Side-chain replacements in a nanobody against a spider GSKIP domain-containing protein

The surface covered by this nanobody, on a GSKIP domain-containing protein from Araneoidea, had three parts: a loop with neighbouring leucine and tryptophan side chains, a helix mixing glutamates with hydrophobic residues, and a serine- and tyrosine-bearing loop between two strands. All structures and binding effects described here were predicted by computation, and none was measured in an experiment.

Target sequence: MEMDLPVGKRENELWIDWKEEAVFVIRDVGFAVKDIAISTKIPQTQTEIYLNVETKEGQKLCVELSSYGFKVVSDCFDKVNEFYEDQTYYETFYALMDKYSSQFRECFAAALEKKLSQLTS

Starting nanobody: QVQLQESGGGLVQPGGSLRLSCAASGFTGRPLLLSWVRQAPGEGREWVSRISALFGGKYYADSVKGRFTIARDNVKNTLYLLMDSLKSDDTAVYYCARLTFDPESPVYEIYWGQGTQVTVSS

Folding the sequences together gives this model.
Amino acid sequence: MEMDLPVGKRENELWIDWKEEAVFVIRDVGFAVKDIAISTKIPQTQTEIYLNVETKEGQKLCVELSSYGFKVVSDCFDKVNEFYEDQTYYETFYALMDKYSSQFRECFAAALEKKLSQLTS
Amino acid sequence: QVQLQESGGGLVQPGGSLRLSCAASGFTGRPLLLSWVRQAPGEGREWVSRISALFGGKYYADSVKGRFTIARDNVKNTLYLLMDSLKSDDTAVYYCARLTFDPESPVYEIYWGQGTQVTVSS
């Protein structure tokens, strides 16, 4: 799907840089997964980028990051399955992983508790 | 109806500080990117800073890194630009911009505020 760009040559500065957004996600959540990286085999577009995620439990996922949110597009790396059983767009990576990885949930909860205690102490 | 209203501009001496605010109201689309852009007299618009509404990632133009800080208050639906160590080259009209996405259309739109004047004068 091609999208309408909002502004001519200034679009790059007023548009989402999906690679930079993906890098921020990776750095923010990498401690709570076994592996996460941008797919080099599924090309990014102006509207989406794909991440390969391996949970601490060993489950592999390919995840679409777009303006709709986060969506699991397959249960293996570098693959898009349009008929994957979960068609949900999750608003955050955490909401997605809450379904797919109990160890992610535990790691994130512990990190959040630590961060909150530092702000209130 | 959608509105972006900037405030906090003014006259300040070099080395001084200002805090710009941009209050958003009436928006129903999903915010994706919130930005500050400035325009000095006789020049084109220059991107200053942006914050991702998706993850809170903050980005700055090289000319303002270490001196300016972008921040967002989601409860008040307000975007801020904290400007320190101001220089005469920072003199400009500062605009906020909001990129939104309506997943039902789908449509991306960018909205602009009216601008607030910042003047750094010795």

Numbering runs sequentially along each chain and follows no antibody scheme. Initially, CDR1 and CDR3 covered the target's two loops, while CDR2 faced the helix, where binder Arg50 formed a salt bridge with target Glu20. Each mutant was made from, and compared with, the best design up to that point, called the working design.

1. Leu33Gly in CDR1 made the modelled interaction far weaker. The leucine had rested against target Leu14 and Trp15, and the mutant could not be placed reliably on the target. Glycine probably left that hydrophobic patch uncovered and may also have loosened CDR1.

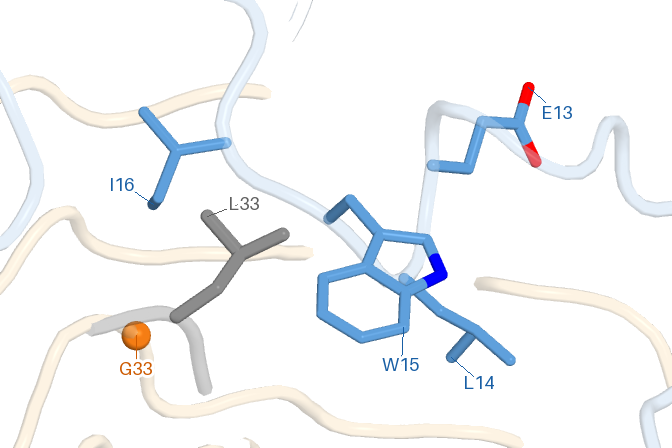
Leu33Gly is shown with the old side chain in gray, the new residue in orange, and target Glu13, Leu14, Trp15 and Ile16 in blue. The close-ups each come from a single predicted structure, whose polar contacts are dashed; the discussion ignores those that don't recur across predictions.

2. With Tyr108Lys in CDR3, predicted affinity fell sharply. The tyrosine had lain against target Trp15 and Ser67 and hydrogen-bonded to the serine. No dependable binding arrangement emerged with lysine, which suggested that the starting design relied on the ring's packing.

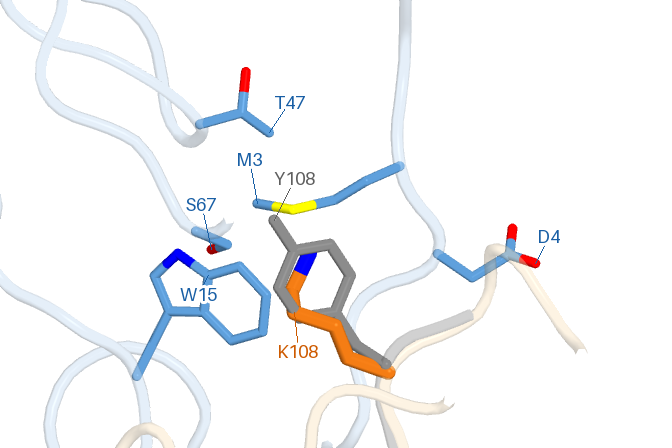
Tyr108Lys is overlaid on the earlier pose, near target Trp15, Thr47 and Ser67.

3. The mutant combining Leu33Ser, Phe55Arg, Ala97Gly and Leu99Val scored far below the working design. Binder Phe55 had contacted target Glu21, Val25, Leu65 and Phe70, both leucines had met target Trp15, and binder Ala97 had grazed target Leu14. Losing so much hydrophobic surface was a plausible cause, but the new contacts were uncertain and no replacement could be singled out.

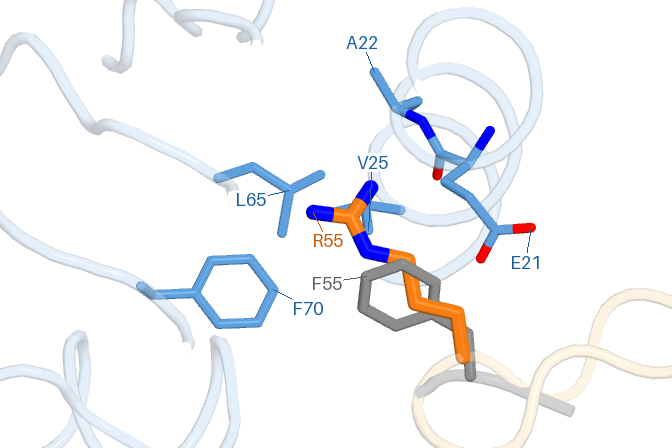
Phe55Arg is superimposed on the earlier pose, among target Glu21, Val25, Leu65 and Phe70.

4. For Ser52Gly, Phe55Leu and Tyr108Phe together, the predicted effect was strongly negative. Two hydrogen-bonding hydroxyls disappeared, that of binder Ser52 to target Glu21 and that of binder Tyr108, which had been bonded to target Ser67. Those losses may have mattered, as may the smaller side chain at binder position 55, but the complex was too uncertain to tell.

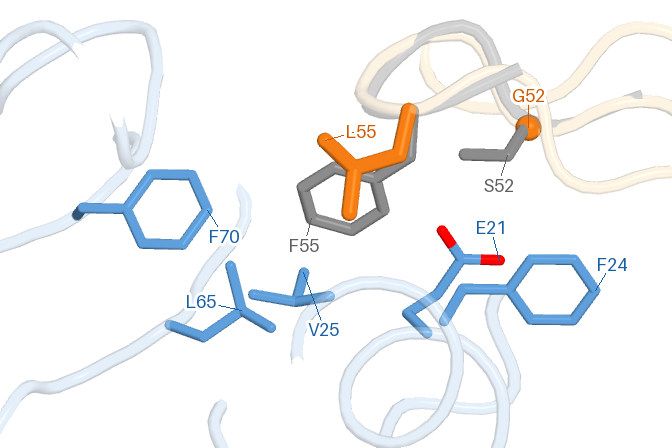
Phe55Leu and Ser52Gly are laid onto the earlier pose, beside target Glu21, Phe24 and Val25.

5. Arg30Leu, Tyr59Trp and Tyr108Met gave a mutant expected to be a much weaker binder, with no well-defined position on the target. Leucine could not reproduce the hydrogen bonds from binder Arg30 to the backbone of target Ser67 and Tyr68. Tryptophan lacked the hydroxyl of binder Tyr59, which had bonded to target Glu21, and methionine offered neither ring nor hydroxyl. Any of these could have contributed.

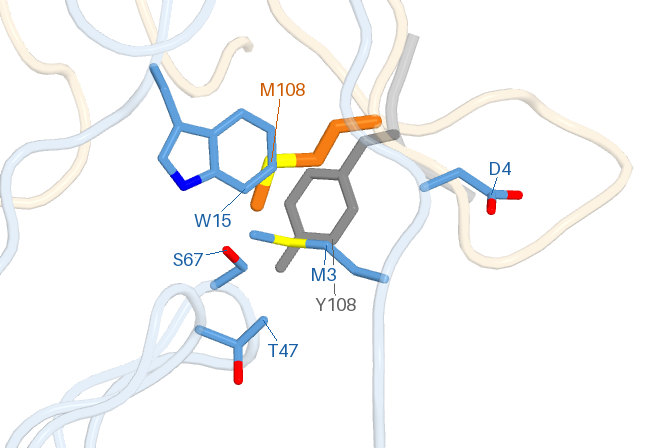
Tyr108Met is overlaid on the earlier pose, with target Trp15, Thr47 and Ser67.

6. Tyr108Trp alone lowered predicted affinity by a large margin and left the binding mode unresolved. An aromatic ring was apparently not enough beside target Trp15 and Ser67. The indole may have been too bulky, or badly oriented to hydrogen-bond with the serine.

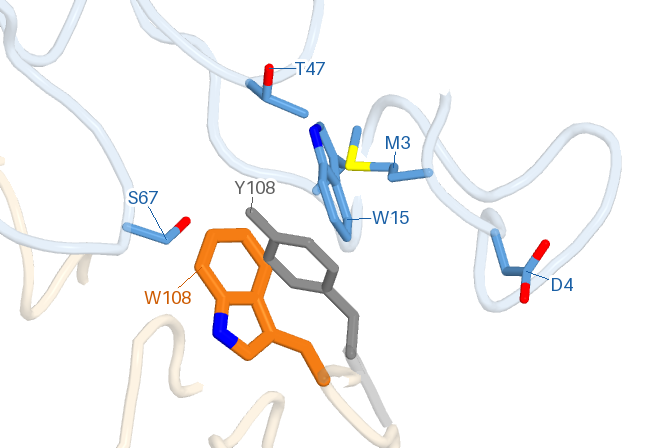
Tyr108Trp is placed on the earlier pose, next to target Trp15, Thr47 and Ser67.

7. After Arg30Tyr, Leu33Lys and Pro106Tyr, the modelled interaction became much weaker, and no trustworthy complex was obtained. Likely liabilities were losing the arginine's bonds to the target backbone and putting a charge against target Leu14 and Trp15. Binder Pro106 had only brushed target Tyr68, and its share was unknown.

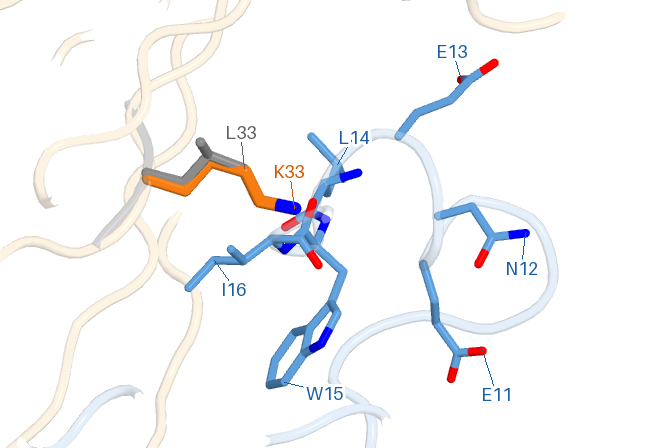
Leu33Lys is superimposed on the earlier pose, along target Glu11 through Ile16.

8. Arg30Tyr, Leu32Gln, Phe55Leu and Pro103Tyr had a large negative predicted effect. Binder Leu32 had sat against target Ile16 and Ser67, and binder Pro103 against target Tyr68. With the other two replacements, this set altered contacts on all three parts of the site, which perhaps explained why the mutant had no reliable placement.

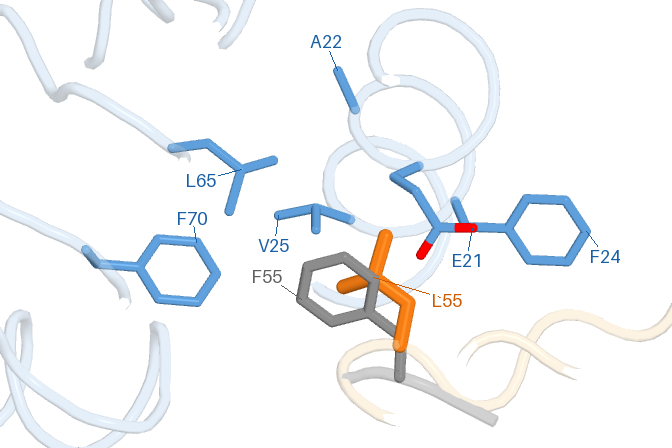
Phe55Leu is laid onto the earlier pose, among target Glu21, Val25, Leu65 and Phe70.

9. Pro106Gly in CDR3 raised predicted affinity, and this mutant became the working design. Proline and glycine both made only glancing contact with target Tyr68, so the contacts did not explain the gain. Extra backbone freedom may have let CDR3 settle more comfortably.

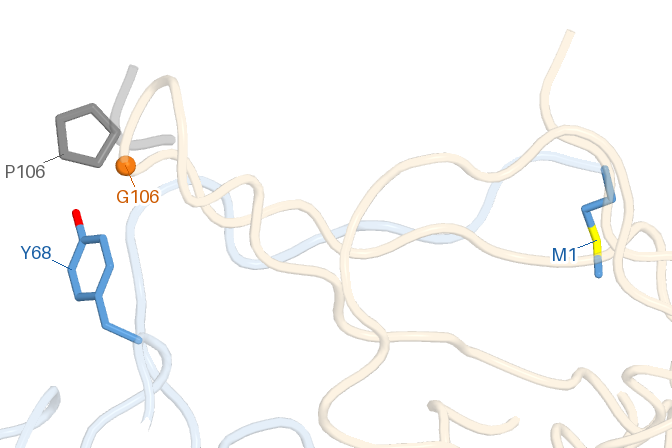
Pro106Gly is shown with target Met1 and Tyr68.

10. Ile110Thr in CDR3 scored far below the new working design. Threonine packed against target Leu14, which the isoleucine had only skimmed, and the nanobody shifted. Binder Leu99 also reached Leu14, and binder Tyr59 gained a hydrogen bond to target Glu21. However, binder Leu99 and Tyr108 both lost target Trp15, and binder Trp47 lost target Glu13, losses that seemingly outweighed the gains.

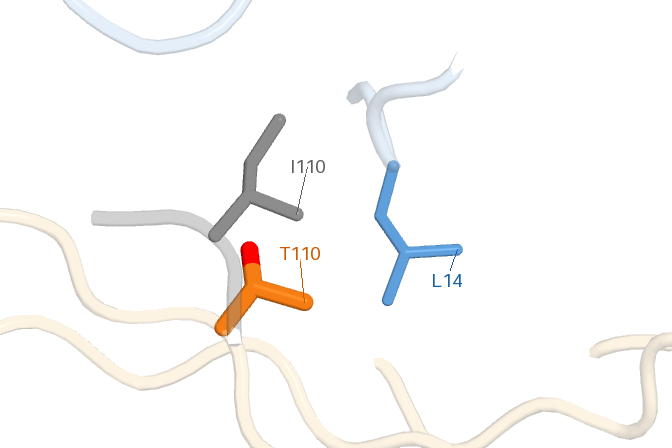
Ile110Thr is shown beside target Leu14.

11. Leu34Glu, Leu54Ile and Tyr108Lys greatly weakened the modelled interaction, leaving no credible binding geometry. Binder Tyr108 had been touching target Trp15, Thr47 and Ser67, and binder Leu54 had met target Trp18. The result echoed mutant 2, although a charge at binder position 34, which had no consistent target contact, might also have disturbed the nanobody's fold.

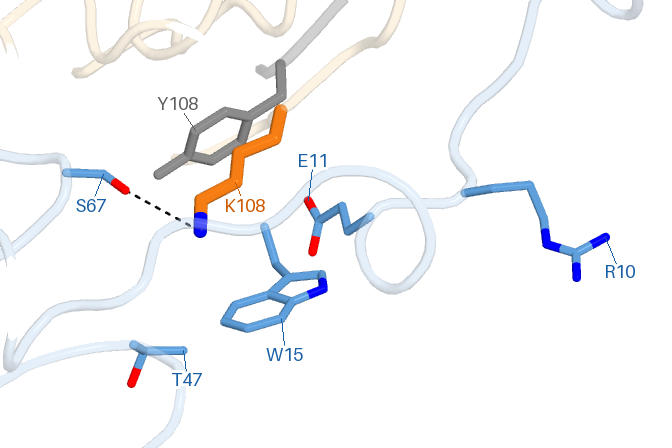
Tyr108Lys is shown with target Arg10, Glu11, Trp15, Thr47 and Ser67.

12. With Leu54Ile, Phe55Thr and Glu109Asp, the modelled interaction got stronger, and all three were carried forward. In CDR2, Ile54 kept target Trp18 and added Ile16. Binder Thr55 gave up target Leu65 and Phe70 but hydrogen-bonded to Glu21 and packed against Glu21, Phe24 and Val25, so its hydroxyl and methyl plausibly suited this partly acidic, partly hydrophobic helix. Binder Tyr59 also bonded to target Glu21, and binder Arg45 gained a backbone hydrogen bond with target Arg10, while binder Tyr108 lost target Thr47. CDR3 position 109 made no lasting contact before or after. The credit belonged to the set.

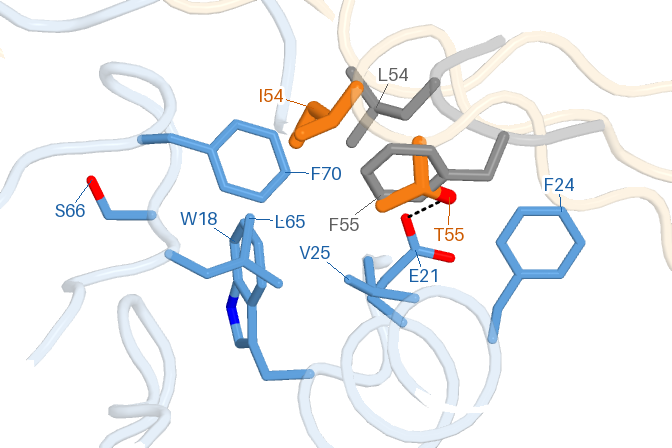
Phe55Thr and Leu54Ile are shown with target Trp18, Glu21, Phe24 and Val25.

13. Predicted affinity fell with Arg30Lys, Thr55Asn and Gly57Met. Binder Lys30 bonded to the backbone of target Ser67 but no longer to Tyr68. Binder Asn55 kept the hydrogen bond to target Glu21 and the contact with Phe24, yet lost packing on Glu21 and Val25, and binder Tyr59 lost its bond to that glutamate. New contacts from binder Met57 to target Phe24 and binder Tyr108 to target Thr47 apparently did not compensate.

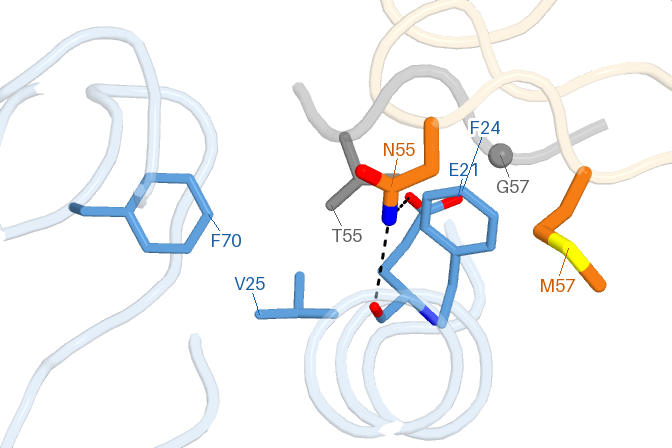
Thr55Asn and Gly57Met are shown with target Glu21, Phe24, Val25 and Phe70.

14. The Leu33Arg, Gly57Tyr and Phe101Asn mutant was expected to be a far weaker binder, and its position could not be established. Binder Leu33 had covered target Leu14, Trp15 and Ile16, and binder Phe101 had lain against target Ser67 and Tyr68. Polar side chains probably served both places poorly, while tyrosine may have crowded target Phe24, which the glycine had scarcely reached.

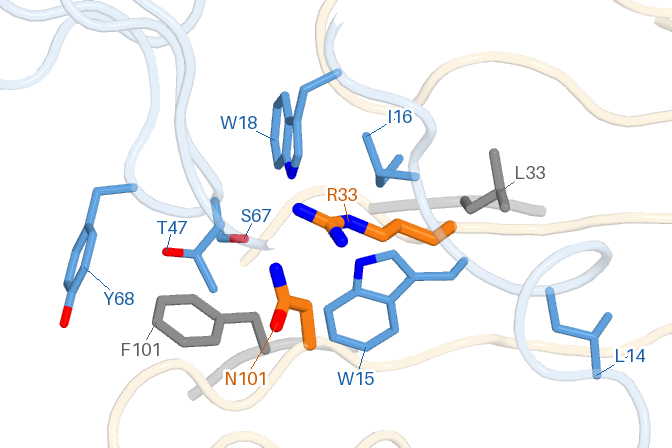
Leu33Arg and Phe101Asn are overlaid on the earlier pose, near target Leu14, Trp15, Ile16, Ser67 and Tyr68.

15. Gly29Asn, Val107Arg, Tyr108Lys and Ile110Thr together scored above the working design and were kept. The nanobody shifted, with its Lys108 retaining a hydrogen bond to target Ser67 but not the tyrosine's packing. Binder Thr110 lay against target Glu13 and Leu14 and bonded to the Leu14 backbone. Binder Ala97 gained target Leu14, and binder Leu99 gained Leu14 and Ile16, whereas binder Leu33 lost target Trp15 and Ile16, and binder Arg45 lost target Arg10. Tyr108Lys and Ile110Thr had each been strongly unfavourable alone in earlier designs, so their value probably depended on the surrounding sequence and the new orientation. Binder Asn29 and Arg107 made no persistent contacts, leaving their roles unexplained.

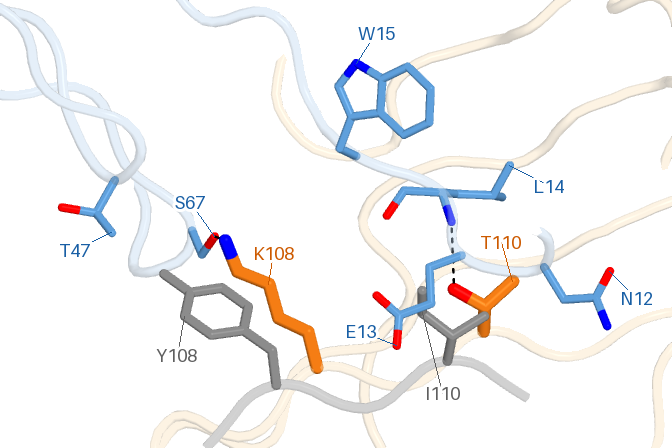
Ile110Thr and Tyr108Lys are shown with target Glu13, Leu14, Trp15 and Ser67.

Mutant 15 was the best design overall, with a confidently modelled interface and predicted affinity far above the start. It carried Gly29Asn, Leu54Ile, Phe55Thr, Pro106Gly, Val107Arg, Tyr108Lys, Glu109Asp and Ile110Thr.

Final nanobody: QVQLQESGGGLVQPGGSLRLSCAASGFTNRPLLLSWVRQAPGEGREWVSRISAITGGKYYADSVKGRFTIARDNVKNTLYLLMDSLKSDDTAVYYCARLTFDPESGRKDTYWGQGTQVTVSS

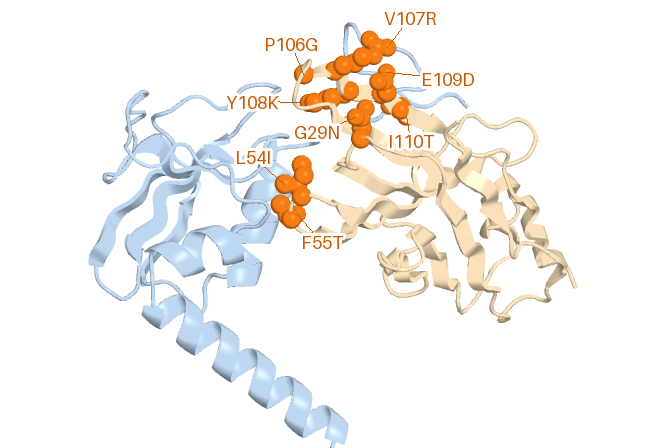
The final complex is shown with the target in pale blue, the binder in pale orange, and side chains that differ from the start as orange spheres.

Over target Leu14, Trp15 and Ile16, the predictions favoured hydrophobic cover, supplied by binder Leu32, Leu33, Ala97 and Leu99. Along the helix, they favoured binder Arg50 opposite target Glu20, an aliphatic residue at binder position 54 against target Trp18, and hydroxyls from binder Ser52, Thr55 and Tyr59 around target Glu21. At target Ser67 and Tyr68, the favoured designs kept packing from binder Phe101 and Pro103 and hydrogen bonds from binder Arg30 and position 108, with glycine preferred to proline at nearby position 106.

The predictions argued against glycine, polar or charged residues at binder position 33 and against replacing binder Arg30, although only Leu33Gly was tested alone. Binder positions 108 and 110 were best treated as part of a group: single replacements there sharply lowered predicted affinity, and lysine and threonine were favoured only together, alongside Asn29 and Arg107.